An isoleucine on a helix of the target, a four-helix bundle protein, sits at the centre of the site studied here, surrounded by CDR and framework residues of a nanobody binder. All structures and effects are predictions, and none rests on a binding measurement.

Target sequence: MTTINKFEKLEIWQEAQLLAKEIHLISKETELKTNFRFKEQIKSSSGSMMDNIAEGFETDGNIEFGQFLSIAKGSVGKCRSQIYRLYDYEYISEDKFVELKNKYENLSDRIIKNFIAYLNKKDFKGTNFQ

Starting nanobody: QVQLVESGGGLVQAGGSLRLSCAASGSISDIAFMGWYRQAPGKQRELVAAILSSGKTDYGDFVKGRFTISRGNAKNTVYLQMNSLSVEDTAVYYCAAFGKDSRGRDRLYWGQGTQVTVSS

The two are predicted to dock like this:
Amino acid sequence: MTTINKFEKLEIWQEAQLLAKEIHLISKETELKTNFRFKEQIKSSSGSMMDNIAEGFETDGNIEFGQFLSIAKGSVGKCRSQIYRLYDYEYISEDKFVELKNKYENLSDRIIKNFIAYLNKKDFKGTNFQ
Amino acid sequence: QVQLVESGGGLVQAGGSLRLSCAASGSISDIAFMGWYRQAPGKQRELVAAILSSGKTDYGDFVKGRFTISRGNAKNTVYLQMNSLSVEDTAVYYCAAFGKDSRGRDRLYWGQGTQVTVSS
Repeated sequence: MTTINKFEKLEIWQEAQLLAKEIHLISKETELKTNFRFKEQIKSSSGSMMDNIAEGFETDGNIEFGQFLSIAKGSVGKCRSQIYRLYDYEYISEDKFVELKNKYENLSDRIIKNFIAYLNKKDFKGTNFQ
Repeated sequence: QVQLVESGGGLVQAGGSLRLSCAASGSISDIAFMGWYRQAPGKQRELVAAILSSGKTDYGDFVKGRFTISRGNAKNTVYLQMNSLSVEDTAVYYCAAFGKDSRGRDRLYWGQGTQVTVSS
């Protein structure tokens, strides 16, 4: 098992970073650039994914890690909903829409799977999650 | 308060089957996953199966297709169908659920565990 001692090494954080970068590029290079309110909404959601994963990692304790991952999962879902709006407004191609939709869906599940795997090595009665 | 009520454990001959069930009751909502972990004496607790709110499943490597997790009509109930059991499957099986309490905080809940004993 690889020891993870920095959030930058977390695959879920790295994927969130790549997706946030894609959103940034879309906000500069498509008609989204002129939809200022929507642009700010989606940039906020994509940043929140990264930030909550990182904050959870830096916080000691199983309860806090799970809580931040749950918040990050919520932000991923919000971004996935917003990807449909990007497509419906014709700001992105069908190919880009399918790509992003799949990446966000996979990230959502991977965040929860990370928590599921994290629980394997904990003592049953020694772990207190609230 | 939240309780996970497990049933279906017991003694079974090698090659046999068991079906475990678990129902979460009380003030739990927005369940992100439910699943089963097991622990044999002297071994670490390990994932058997989990089902996420998306419907996607995850299995421990040792399962090798022998077990199937499914969700009941109510989203707070899960089943574990265990086929082709062997003596190595003997363990206490714990139900787990991760969801929001009445104050909206995410919490992990564990059942009391149900013994599965496989005899040769």

Numbering is sequential along each chain, without an antibody scheme; the central isoleucine is target I116. Each trial mutates the baseline, the best binder so far.

## Trial 1

K56S shortens a CDR2 lysine that lies against target D109. Predicted affinity is essentially unchanged, and the baseline stands. The serine hydrogen-bonds to target K113, apparently exchanging one interaction for another of similar value.

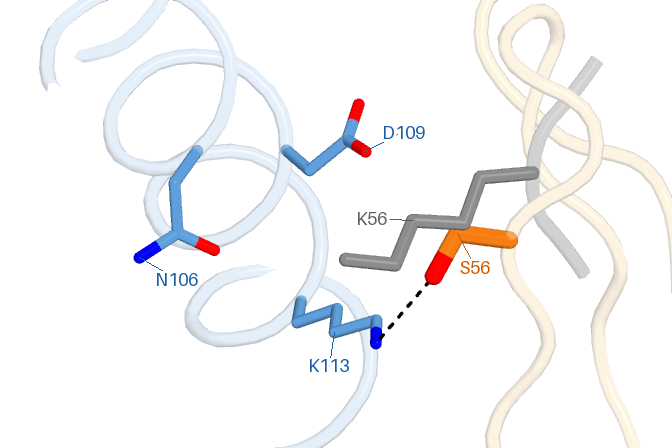
K56S, with the old side chain gray, the new one orange, and target N106, D109 and K113 blue. Throughout, dashed lines are the polar contacts of just the one model drawn; the description keeps to bonds found in a majority of the models.

## Trial 2

S54T adds a methyl group to the CDR2 serine that hydrogen-bonds to target D109. The variant is predicted to underperform the baseline by far and is discarded. No reliable binding mode emerges. Threonine retains the hydroxyl, so its branching may hinder the approach to the aspartate.

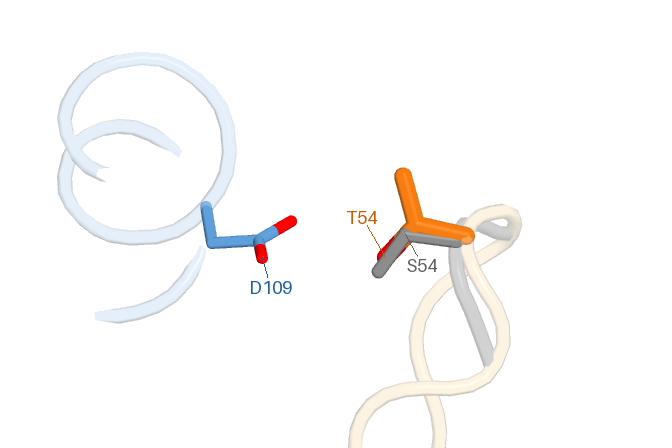
S54T overlaid on the baseline pose, beside target D109.

## Trial 3

F98Q replaces a CDR3 ring resting on target G66 and F115. Binding, as far as prediction can tell, is greatly reduced, so the phenylalanine stays. The complex is not modelled with confidence. A polar amide probably substitutes poorly for a ring covering the flat helix surface at a glycine.

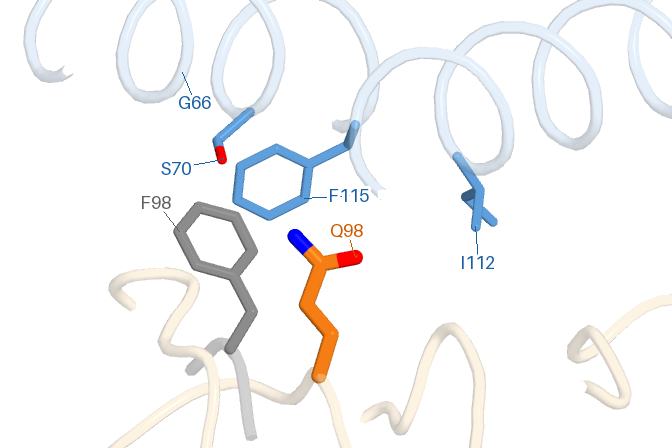
F98Q with target G66, S70, I112 and F115.

## Trial 4

T57S/F98V alters a CDR2 threonine that grazes target K113 and the same ring over G66 and F115. The computed verdict is weaker binding, and both mutations are dropped. The pose is uncertain. Valine may be too short to replace the ring, although its effect is not isolated.

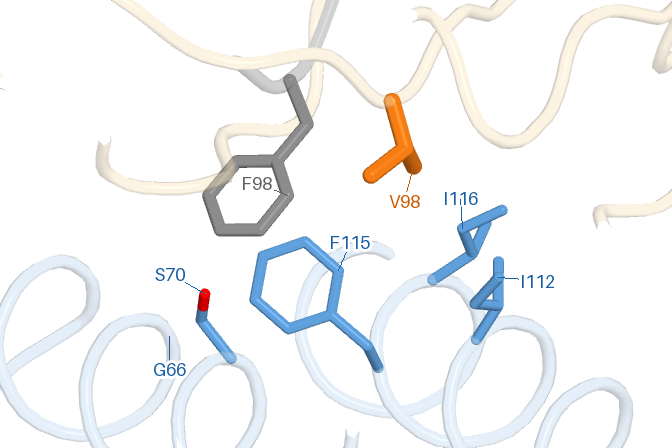
F98V with target G66, I112 and F115.

## Trial 5

F33W/L108F enlarges a CDR1 residue touching target I112, F115 and I116, and a CDR3 residue touching L119. Predicted affinity falls sharply, leaving the baseline in place. The binder has no dependable placement; either larger ring could crowd the hydrophobic interface.

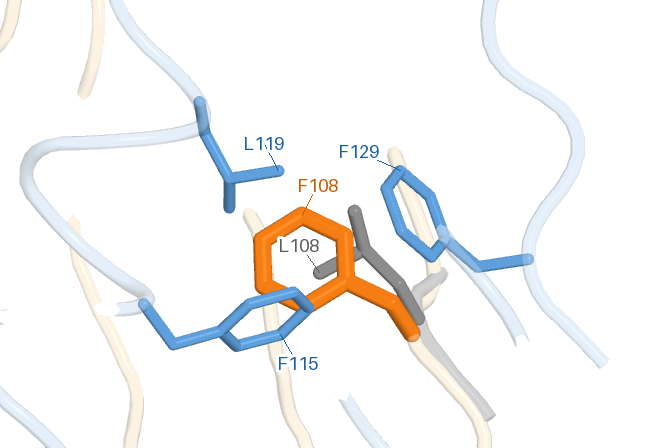
L108F overlaid on the baseline pose, with target F115, L119 and F129.

## Trial 6

L52K/R107Q/L108Y changes the CDR2 leucine spanning target D109, I112, K113 and I116, a CDR3 arginine without a lasting partner, and the leucine against target L119. The set ranks far below the baseline in prediction and is rejected. New contacts cannot be assigned. One possible cost is placing a charged lysine beside the target's isoleucines and K113.

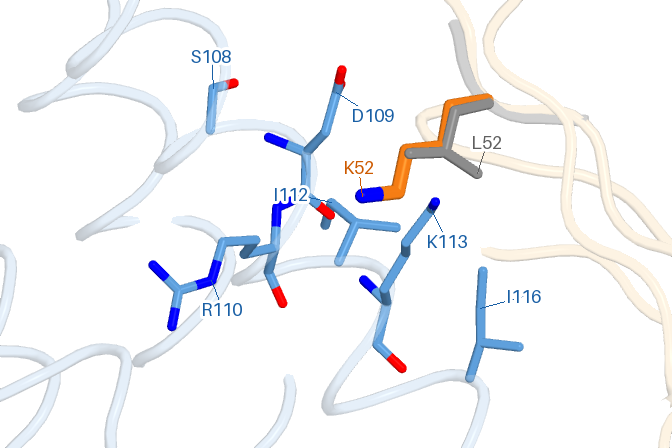
L52K overlaid on the baseline pose, with target D109, I112, K113 and I116.

## Trial 7

L52Y/K100R/R105Y changes that CDR2 leucine again, along with CDR3 residues that brush target S70 and Q67, respectively. The calculation points to much weaker binding, and none is retained. No convincing pose results. Tyrosine may be too bulky for the leucine's place, but the CDR3 mutations could also contribute.

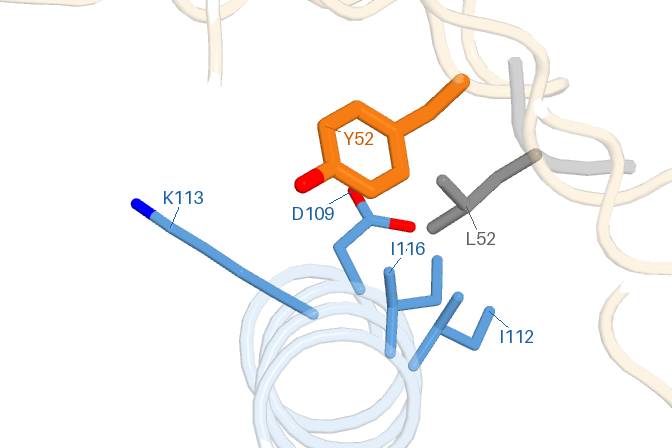
L52Y with target D109, I112, K113 and I116.

## Trial 8

L108E puts an acid in place of the CDR3 leucine against target L119. The predicted verdict is improved binding, and this variant becomes the baseline. The glutamate still touches L119 and also reaches target K122, forming a salt bridge, while binder K56 gains a hydrogen bond to target N106. Adding a charge pair while preserving packing plausibly explains the gain.

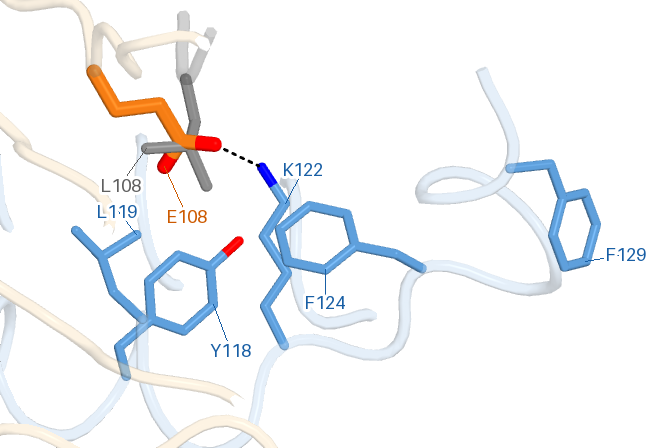
L108E with target L119, K122 and F124.

## Trial 9

K56S/D106T replaces the lysine, now hydrogen-bonded to target N106 and salt-bridged to D109, and a CDR3 aspartate hydrogen-bonded to target S70. Predicted affinity improves, and both mutations carry forward.

Binder S56 bonds to target K113, T106 preserves the S70 interaction, and binder F98 gains packing against target G66 and I112, although E108 loses its salt bridge. Since K56S alone was neutral, the uncharged threonine may be responsible, but that earlier comparison used a different baseline.

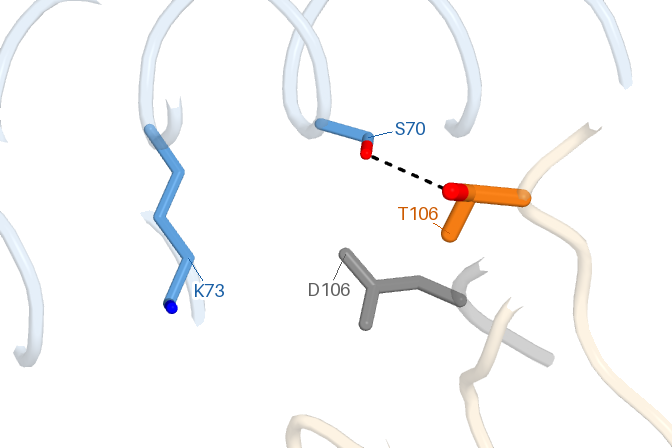
D106T with target S70 and K73.

## Trial 10

F33V/R105L/R107Y alters the CDR1 ring, now against target I112, I116 and L119, and CDR3 arginines that respectively skim Q67 and rest on I63. The variant is computed to trail the baseline badly and is set aside. Its pose is unresolved. Valine may leave a cavity in the hydrophobic centre, though removing the arginines could matter too.

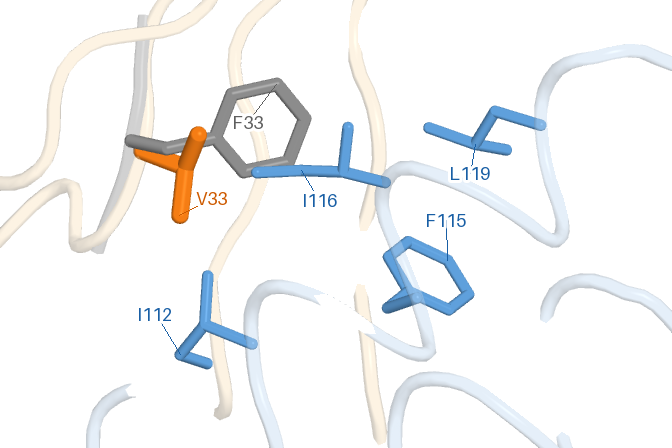
F33V overlaid on the baseline pose, with target I112, F115, I116 and L119.

## Trial 11

D58S/R107K changes a CDR2 aspartate in marginal contact with target K113 and I116, and the arginine on I63. Binding appears greatly reduced in the model, and the baseline holds. No trustworthy pose is found, and the modest original contacts do not explain so large a loss.

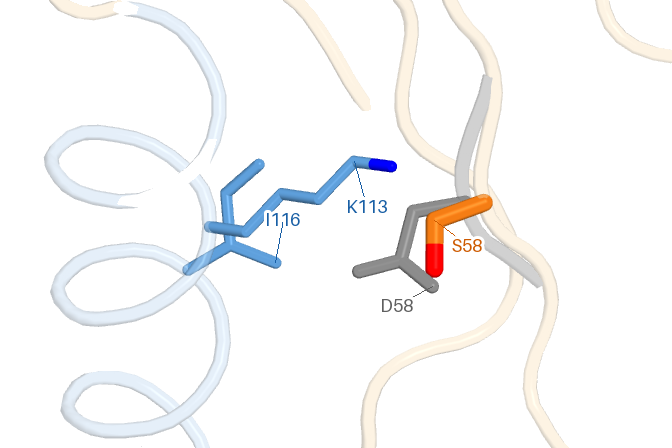
D58S overlaid on the baseline pose, with target K113 and I116.

## Trial 12

A32I/S54H/R105Y replaces a CDR1 alanine against target I112, the serine bonded to D109 and the arginine near Q67. The computed verdict is much poorer binding, so the set is dropped.

Binder I32 additionally reaches target K73, and Y105 remains peripheral. H54 has no stable partner, while binder L52 loses target D109 and K113, and F33 trades I112 for F115. Disruption around CDR2 probably outweighs the added packing.

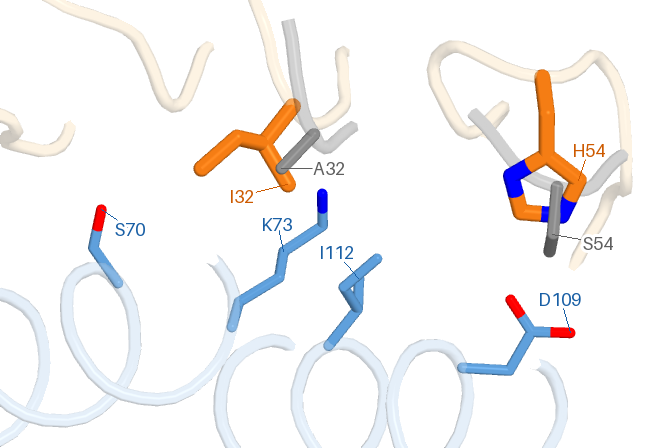
A32I/S54H with target S70, K73, D109 and I112.

## Trial 13

D58M substitutes a flexible, nonpolar side chain for the aspartate that grazes target K113 and I116. Predicted affinity decreases, and the baseline is kept. Methionine packs against both residues, but binder E108 loses contact with target L119. That loss, or the removal of negative charge near K113, may offset the local gain.

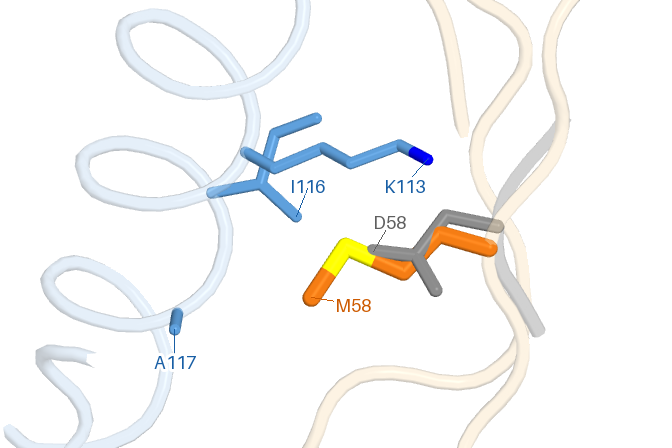
D58M with target K113, I116 and A117.

## Trial 14

S29T/D58M/E108V combines the same methionine with mutations of a CDR1 serine lacking persistent contacts and of the glutamate, now against target F115 and L119. The set is predicted to outperform the baseline and replaces it.

Binder T29 stays unengaged, M58 lies against target K113 and I116, and V108 touches L119. Valine may preserve the packing lost with D58M alone, although neither its contribution nor that of S29T is isolated.

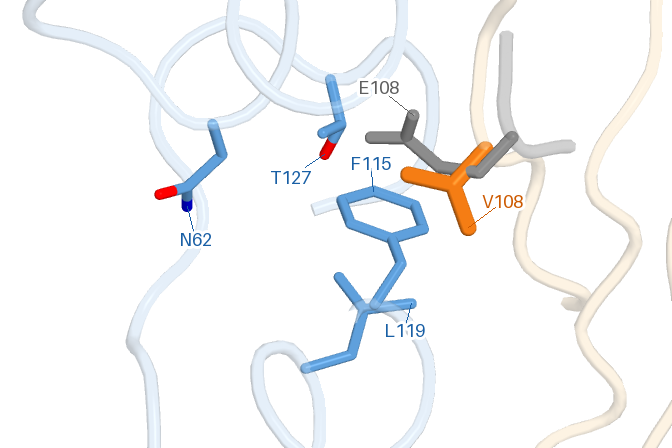
E108V with target N62, F115, L119 and T127.

## Trial 15

A50M/S56F/R107Y changes a CDR2 alanine against target I116, the serine bonded to K113 and the arginine that now only brushes I63. Modelling suggests greatly reduced binding, and the variant is rejected.

The binder adopts a different pose, with M50 on target L119, F56 on S70, K73 and I112, and Y107 on K125 and G126. The larger CDR2 side chains may not fit the original arrangement.

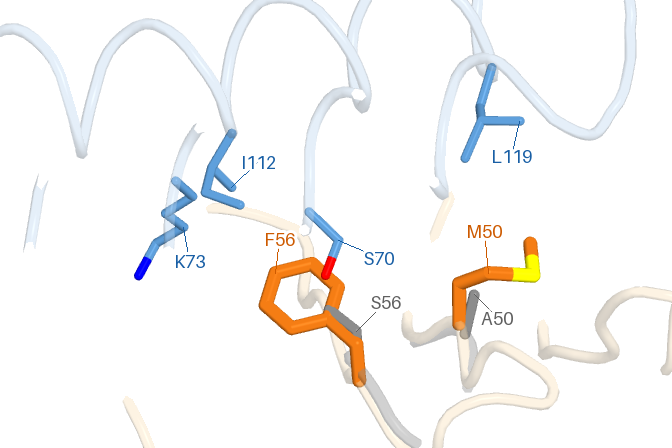
A50M/S56F with target S70, K73, I112 and L119, the old binder overlaid on the new pose.

## Final design and site preferences

The best design comes from trial 14 and carries S29T/K56S/D58M/D106T/L108V. Its predicted binding is far better than that of the start, and its interface is modelled with moderate confidence.

Final nanobody: QVQLVESGGGLVQAGGSLRLSCAASGSITDIAFMGWYRQAPGKQRELVAAILSSGSTMYGDFVKGRFTISRGNAKNTVYLQMNSLSVEDTAVYYCAAFGKDSRGRTRVYWGQGTQVTVSS

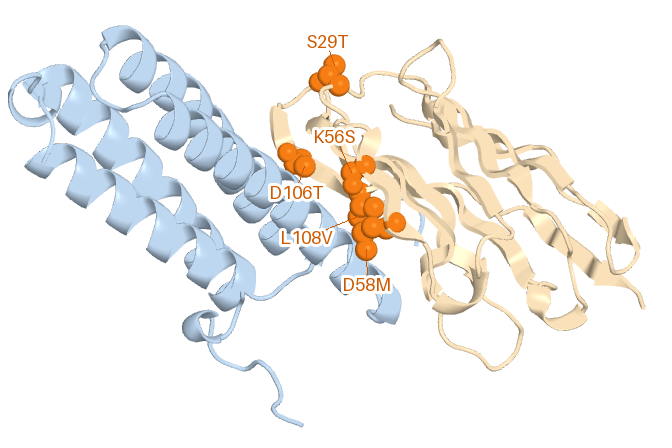
The final complex, with the target pale blue, the binder pale orange and side chains differing from the start as orange spheres.

The predictions favor a closely fitted hydrophobic surface over target I112, F115, I116 and L119, supplied by binder A32, F33, A50, L52 and F98. Framework residues, never varied here, extend the interface: binder Y37, R45 and L47 hydrogen-bond to target I116, K122 and N120, respectively, and W110 covers F124 and F129.

At the edges, small hydroxyl side chains suit the modelled site, with binder S54 facing target D109, S56 facing K113 and T106 facing S70. Binder position 108 accepts glutamate or valine in contact with target L119, while M58 is favored only alongside S29T/E108V.

The predictions argue most directly against threonine at binder position 54 and glutamine at 98. Combined mutations also suggest, less specifically, avoiding resizing F33, replacing L52 or R107, adding bulk at 32, 50 or 54, and placing aromatic rings at 56 or 108.